Designing a nanobody against the CdiA tRNA nuclease domain

Target, a tRNA nuclease CdiA C-terminal domain-containing protein: MAQSKHDVKVKEKANSLKRQGWKVKADVKGYDRPDPIGKYKRIPDIQAEKAGARKIIEVETKDTMKRDKKQHETFRRSAAHRKRTSFEIEEV

Starting nanobody, numbered sequentially like the target: QVQLVESGGGLVQAGGSLRLSCAASGFTFTGSNRAWYRQAPGKEREWVAAISGGGRTAKYADSVKGRFTISRDNAKNTVYLQMNSLKPEDTAVYYCYVEYFDEYWGQGTQVTVSA

All structures and binding effects here are computed predictions rather than experimental results.

What is the predicted impact of R56Y/E99T/F101Y on binding? Binder R56 in CDR2 forms a salt bridge with target D7, while in CDR3, E99 pairs with target R42 and F101 lies against target K66 and R67. Predicted binding increases, making this the baseline. Y56 spreads over target D27, V28, K29 and R33, T99 hydrogen-bonds to R42, and Y101 keeps the old contacts. Broader packing may outweigh the lost salt bridges, though no edit is isolated.

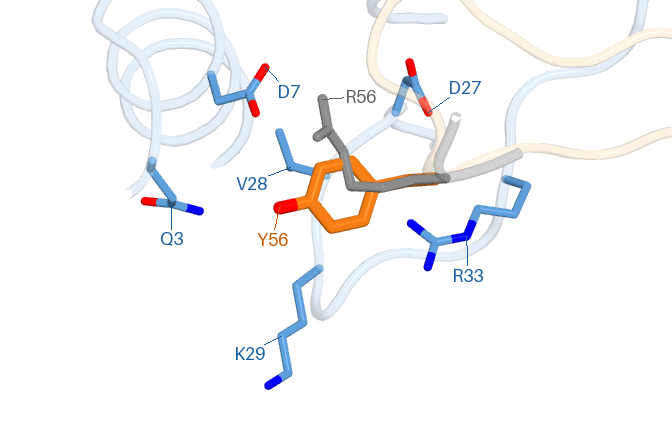
R56Y near target D7, D27, V28, K29 and R33, with the old side chain gray, the new orange and target residues blue. Only one of the repeated predictions is pictured each time, with dashes for its possible hydrogen bonds; some don't hold up in repeat predictions, and the text doesn't count them.

Does S32A/A50I/G53P hurt predicted binding? Binder S32 in CDR1 grazes target R67, and in CDR2, A50 brushes target K41 and I43 while G53 skirts D27. Yes, badly: no reliable pose emerges. Isoleucine may crowd the interface, or proline may distort the loop.

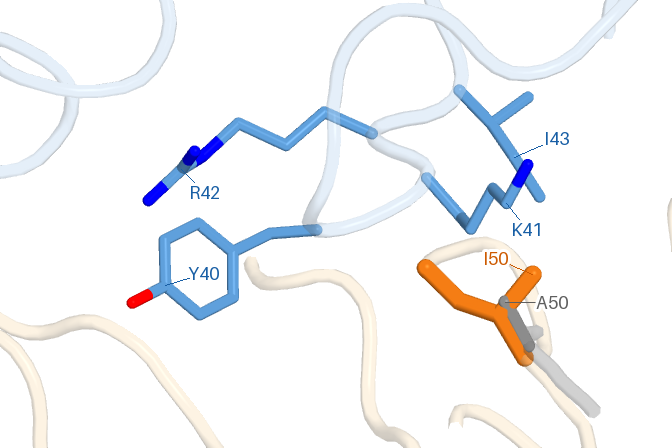
A50I beside target Y40, K41, R42 and I43.

Does S32D alone, replacing that light touch on target R67, bring stronger predicted binding than the baseline? No, it weakens. Aspartate finds no steady partner, and although binder F29 now meets R67, hydrogen bonds to target R67 and Q71 disappear. A nearby arginine does not guarantee a salt bridge, and the charge may instead unsettle CDR1.

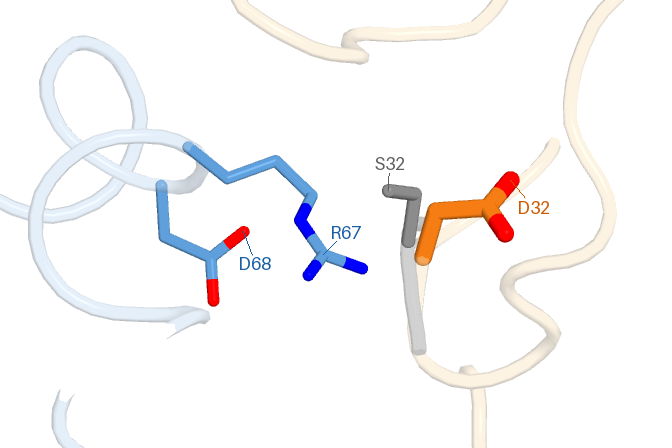
S32D near target R67 and D68.

Is G31Q/I51M/Y97D predicted to be better, worse or the same? Binder G31 bonds to target R67 through its backbone, I51 grazes target I43, and Y97 rests on target Y40 while bonding to R42. Worse. Q31 reaches target H6 and D97 pairs with R42, but position 97 leaves Y40 and binder Y101 loses its backbone bond to R67. Those losses plausibly outweigh the gains.

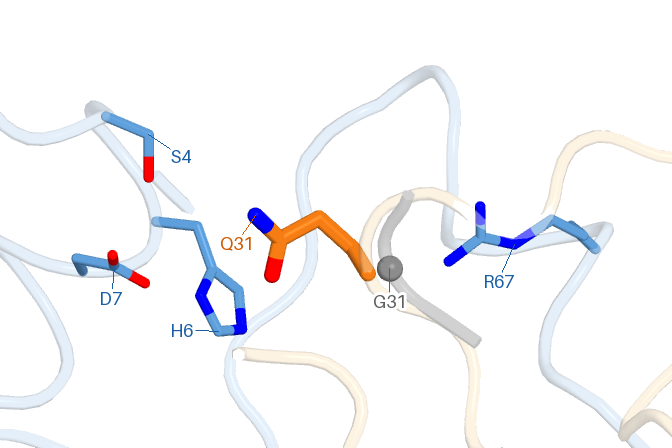
G31Q near target H6, D7 and R67.

Would K59M/Y101T/E103I be expected to raise or lower binding? Binder K59 and E103 form salt bridges with target D35 and R42 respectively, and Y101 covers target K66 and R67. Lower it sharply, with no dependable complex modelled. Removing two charge pairs and an aromatic ring together may be too much.

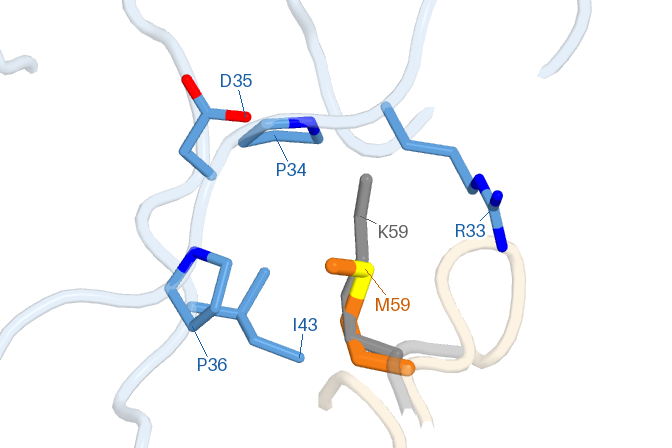
K59M beside target R33, D35, P36 and I43.

Does S52L/Y101F give the target a stronger predicted partner? Binder S52 hydrogen-bonds to target D27 and touches I43, while Y101 lies along target K66 and R67. No, a far weaker one, without a trustworthy pose. Since phenylalanine served at 101 in the starting design, suspicion falls on leucine, which brings nothing polar to this acidic spot.

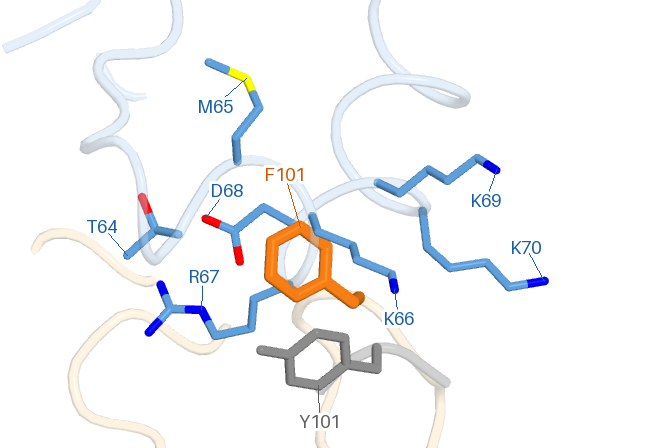
Y101F laid onto the earlier pose, near target K66, R67 and K70.

How does Y101S, removing the ring that sits on target K66 and R67, affect computed binding? It decreases. The backbone bond to R67 survives, but the packing goes. The long lysine and arginine side chains apparently benefit from a broad ring to lie against.

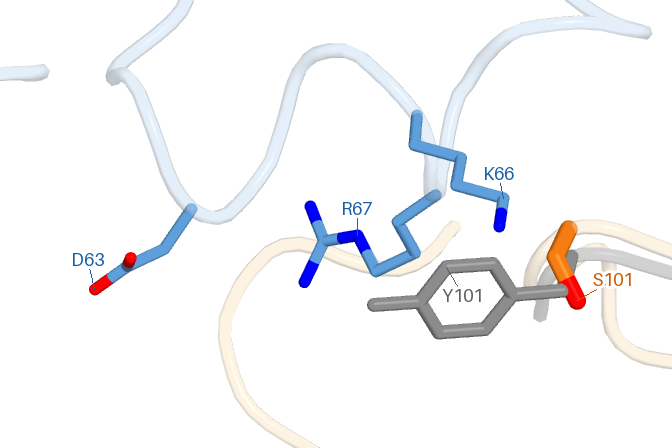
Y101S near target D63, K66 and R67.

Is N33V/G55K/T57L predicted to hurt binding? Binder N33 hydrogen-bonds to target Q71 and the I43 backbone, G55 grazes target D27, and T57 bonds to D27 through both side chain and backbone. Yes, severely, and the model cannot place the nanobody with confidence. Valine and leucine lack the polar groups those side-chain bonds need, a likely cause.

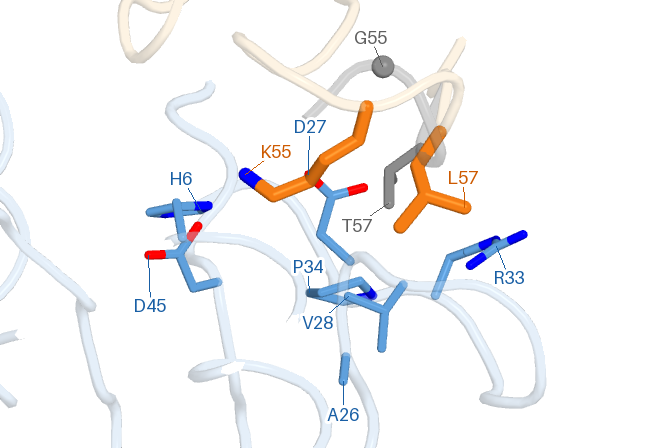
T57L and G55K laid onto the earlier pose, near target D27, R33 and P34.

Does G54S strengthen predicted binding? Binder G54 reaches target D27 only through its backbone. Yes, greatly, and this step sets a new baseline. Serine hydrogen-bonds to D27, while binder Y56 trades its bond to D27 for one to the target Y31 backbone. A small hydroxyl side chain seems well suited to joining binder S52 and T57 around the aspartate.

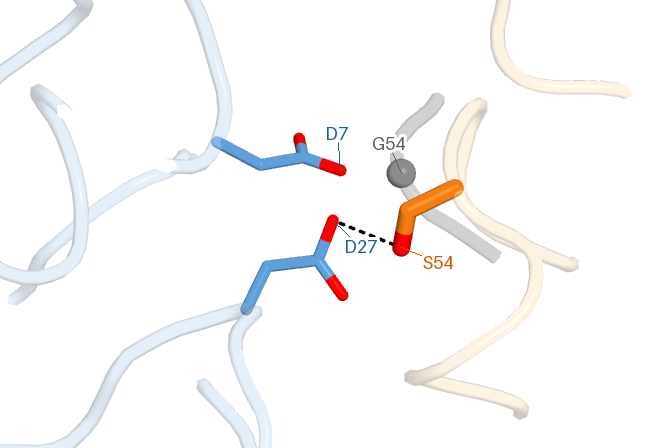
G54S near target D7 and D27.

Does A50K/S54P come out better, worse or the same in prediction? Binder A50 sits just within reach of target K41 and I43, and S54 bonds to target D27. Far worse, with no credible pose. Proline has neither a hydroxyl nor a backbone NH to offer D27, and lysine may be too large or too positive near K41.

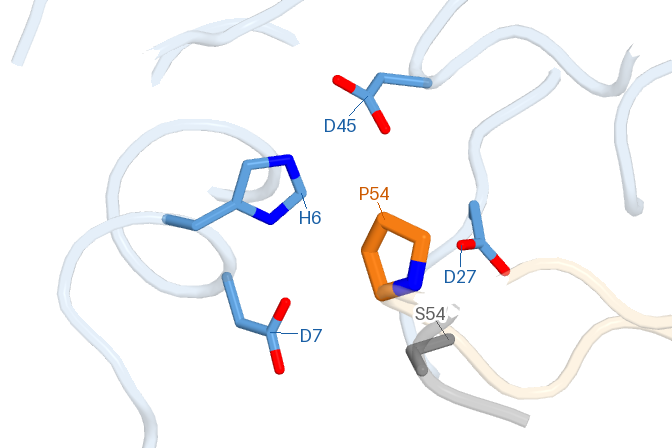
S54P laid onto the earlier pose, near target D7, D27 and D45.

Would S32V/E103D be expected to raise or lower binding? Binder S32 has only slight contact with target R67, and E103 now pairs with target K70. Raise it, and both edits enter the baseline. V32 packs against R67, while D103 forms salt bridges with both R42 and K70. Nonpolar contact along the arginine or a better-placed charge could explain the gain.

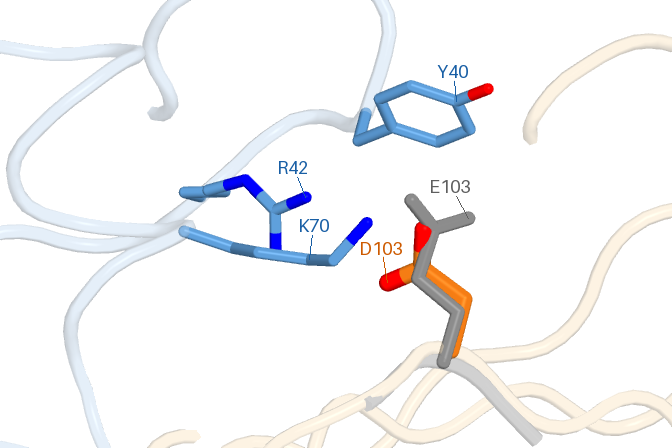
E103D beside target Y40, R42 and K70.

Does T57W/Y101E make a stronger predicted partner? Binder T57 bonds to target D27 amid R33, P34 and I43, and Y101 covers target K66 and R67. No, a much weaker one, lacking a convincing pose. Tryptophan probably overfills the threonine's niche, while glutamate sacrifices the ring at 101.

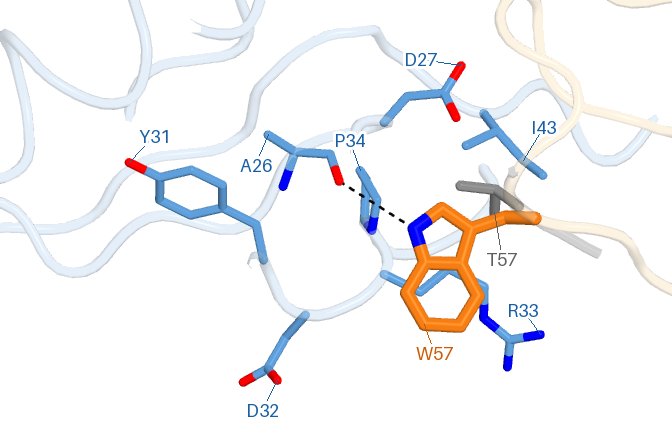
T57W among target D27, R33, P34 and I43.

What does S54K/Y97F/T99Q do to predicted binding? Binder S54 hydrogen-bonds to target D27, and Y97 and T99 both bond to target R42, with Y97 also resting on Y40. It falls steeply. K54 turns to target D7, F97 stays on Y40, and Q99 reaches the target Q71 backbone. Giving up hydrogen bonds to both D27 and R42 may cost more than these contacts return.

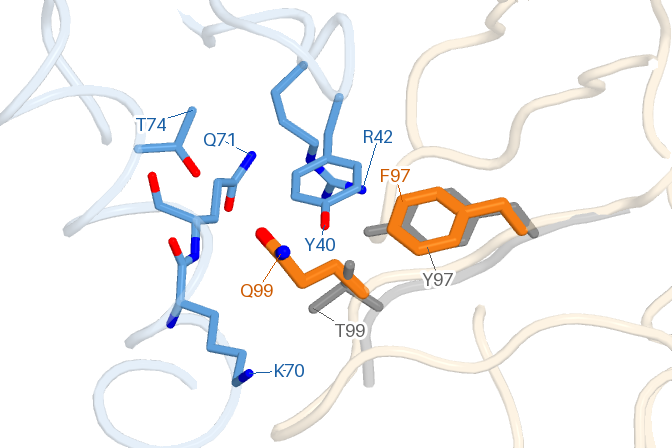
T99Q and Y97F near target Y40, R42, K70 and Q71.

Does T30S/N33Q/Y97F hurt predicted binding? Binder T30 grazes target R67, N33 bonds to target I43 and Q71, and Y97 contacts target Y40 and R42. No, it helps, and the baseline takes all three. Q33 bonds to the target backbone at K41 and I43 and packs against R42 and I43, while S30 still only grazes R67 and F97 stays on Y40. Glutamine's longer reach is a plausible source of the gain.

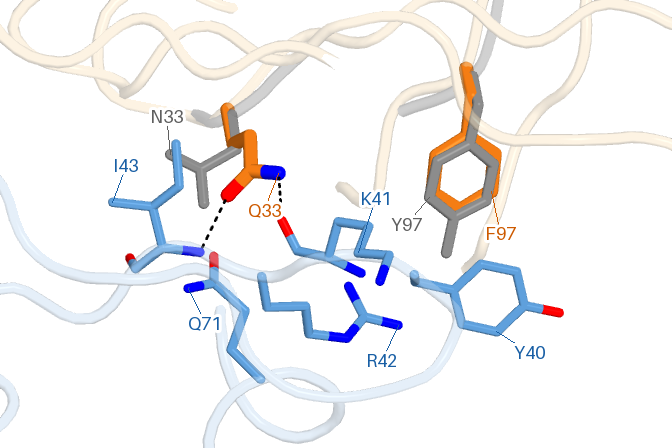
N33Q and Y97F beside target Y40, K41, R42 and I43.

Does A58M/F97Y strengthen predicted binding? Binder A58 has no consistent target contact, and F97 lies on target Y40. No, it roughly matches the baseline, which stays. M58 merely brushes target R33, and Y97 regains its bond to R42. The ring seems to matter more than the hydroxyl.

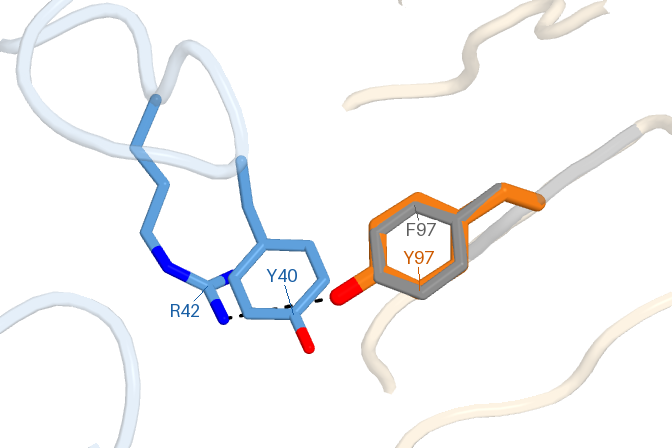
F97Y beside target Y40 and R42.

Is S52K predicted to be better, worse or the same? Binder S52 bonds to target D27 and touches I43. About the same, so serine stays. Lysine gives up the D27 bond but gains a salt bridge to target D45 and a bond to the I43 backbone, while binder Y56 loses its bond to target Y31. The trades appear to cancel, suggesting that a longer side chain fits here if it finds polar partners.

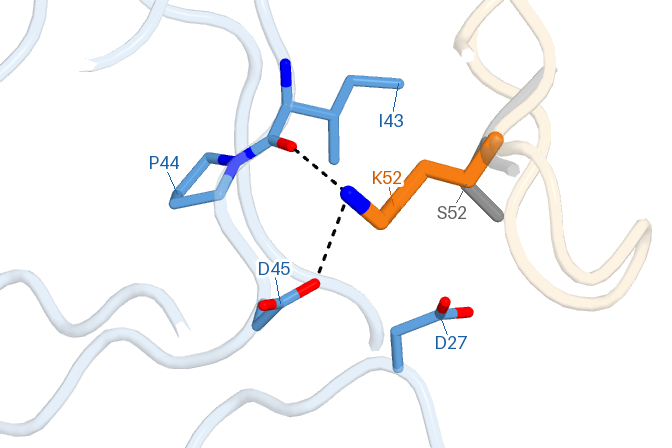
S52K near target D27, I43 and D45.

Would G31N/Y56D/Y100N be expected to raise or lower binding? Binder G31 now only skims target R67, Y100 leans on it, and Y56 covers target D27, V28, K29 and R33. Lower it markedly. Both asparagines contact R67, but D56 sheds most of the ring's packing and puts a negative charge beside D27, and binder K59 loses its salt bridge to target D35. Repulsion and lost packing are the likeliest causes.

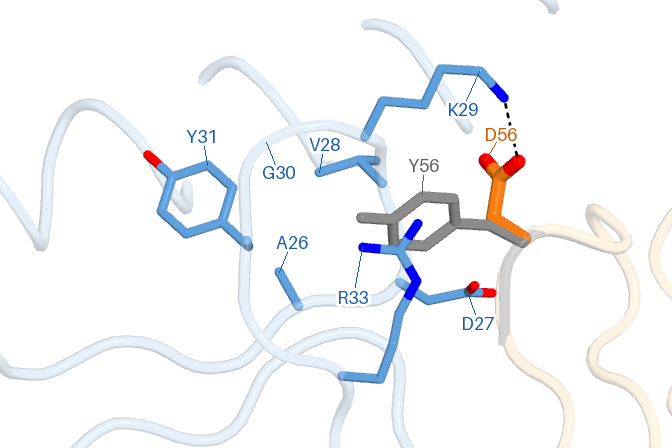
Y56D near target D27, V28, K29 and R33.

Does Q33Y yield a stronger predicted partner? Binder Q33 bonds to the target backbone at K41 and I43. No, a weaker one. Tyrosine packs against target K41, R42 and I43, but its bonds go to Y40 and K41. Both asparagine and glutamine hold the I43 backbone, so losing that bond may be the cost.

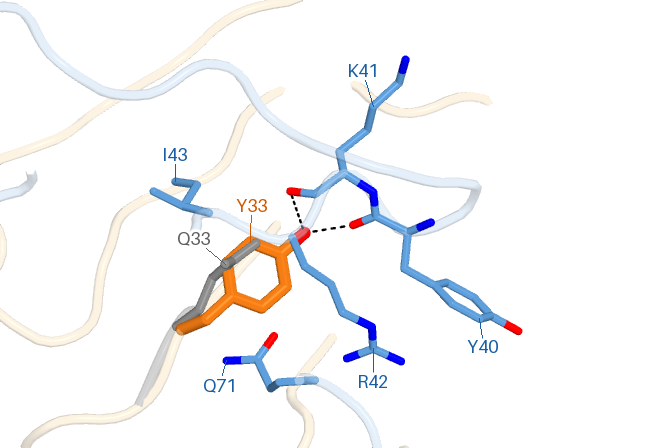
Q33Y beside target Y40, K41, R42 and I43.

What is the predicted effect of Y100E, where the binder's ring leans on target R67? Binding decreases. Glutamate still touches R67 but forms no salt bridge. The contacts explain little, though a ring may cover the arginine better.

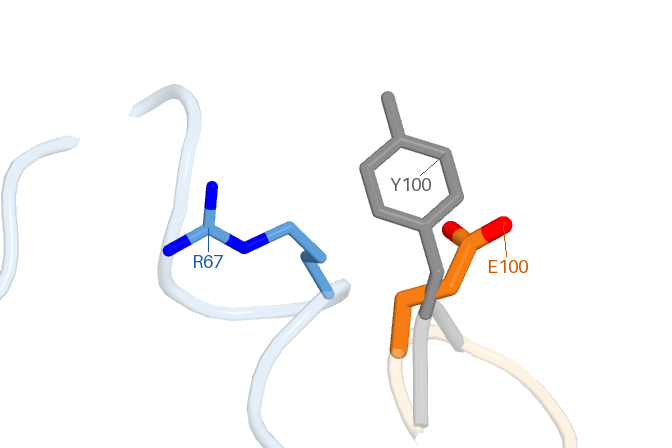
Y100E beside target R67.

The best design carries T30S/S32V/N33Q/G54S/R56Y/Y97F/E99T/F101Y/E103D and is predicted to bind far better than the starting nanobody: QVQLVESGGGLVQAGGSLRLSCAASGFTFSGVQRAWYRQAPGKEREWVAAISGSGYTAKYADSVKGRFTISRDNAKNTVYLQMNSLKPEDTAVYYCFVTYYDDYWGQGTQVTVSA

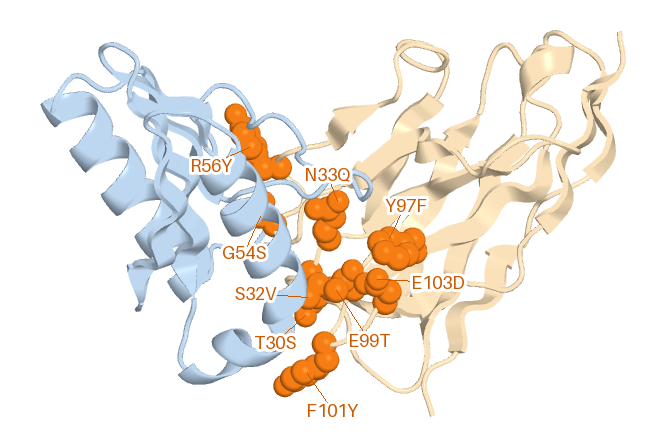
The final complex, with the target pale blue, the binder pale orange and side chains changed from the start as orange spheres.

The predictions favor surrounding target D27 with small hydroxyl side chains at binder 52, 54 and 57, with the clearest single gain from serine at 54 and lysine tolerated at 52. Beside them, they favor tyrosine at 56 across target D27 to K29 and R33, and lysine at 59 facing target D35.

Along target Y40 to I43, they favor glutamine at binder 33 for backbone bonds, an aromatic ring at 97 on Y40, and threonine at 99 and aspartate at 103 toward R42 and K70. Target R67 is best met in these models by packing, from binder V32, Y100 and Y101.

The predictions disfavor acids at binder 32 and 100, serine at 101 and tyrosine at 33. With less certainty, since these edits came in groups, they also disfavor an acid at 56 or 97, proline at 53 or 54, bulk at 50, and large hydrophobic side chains at 52 or 57.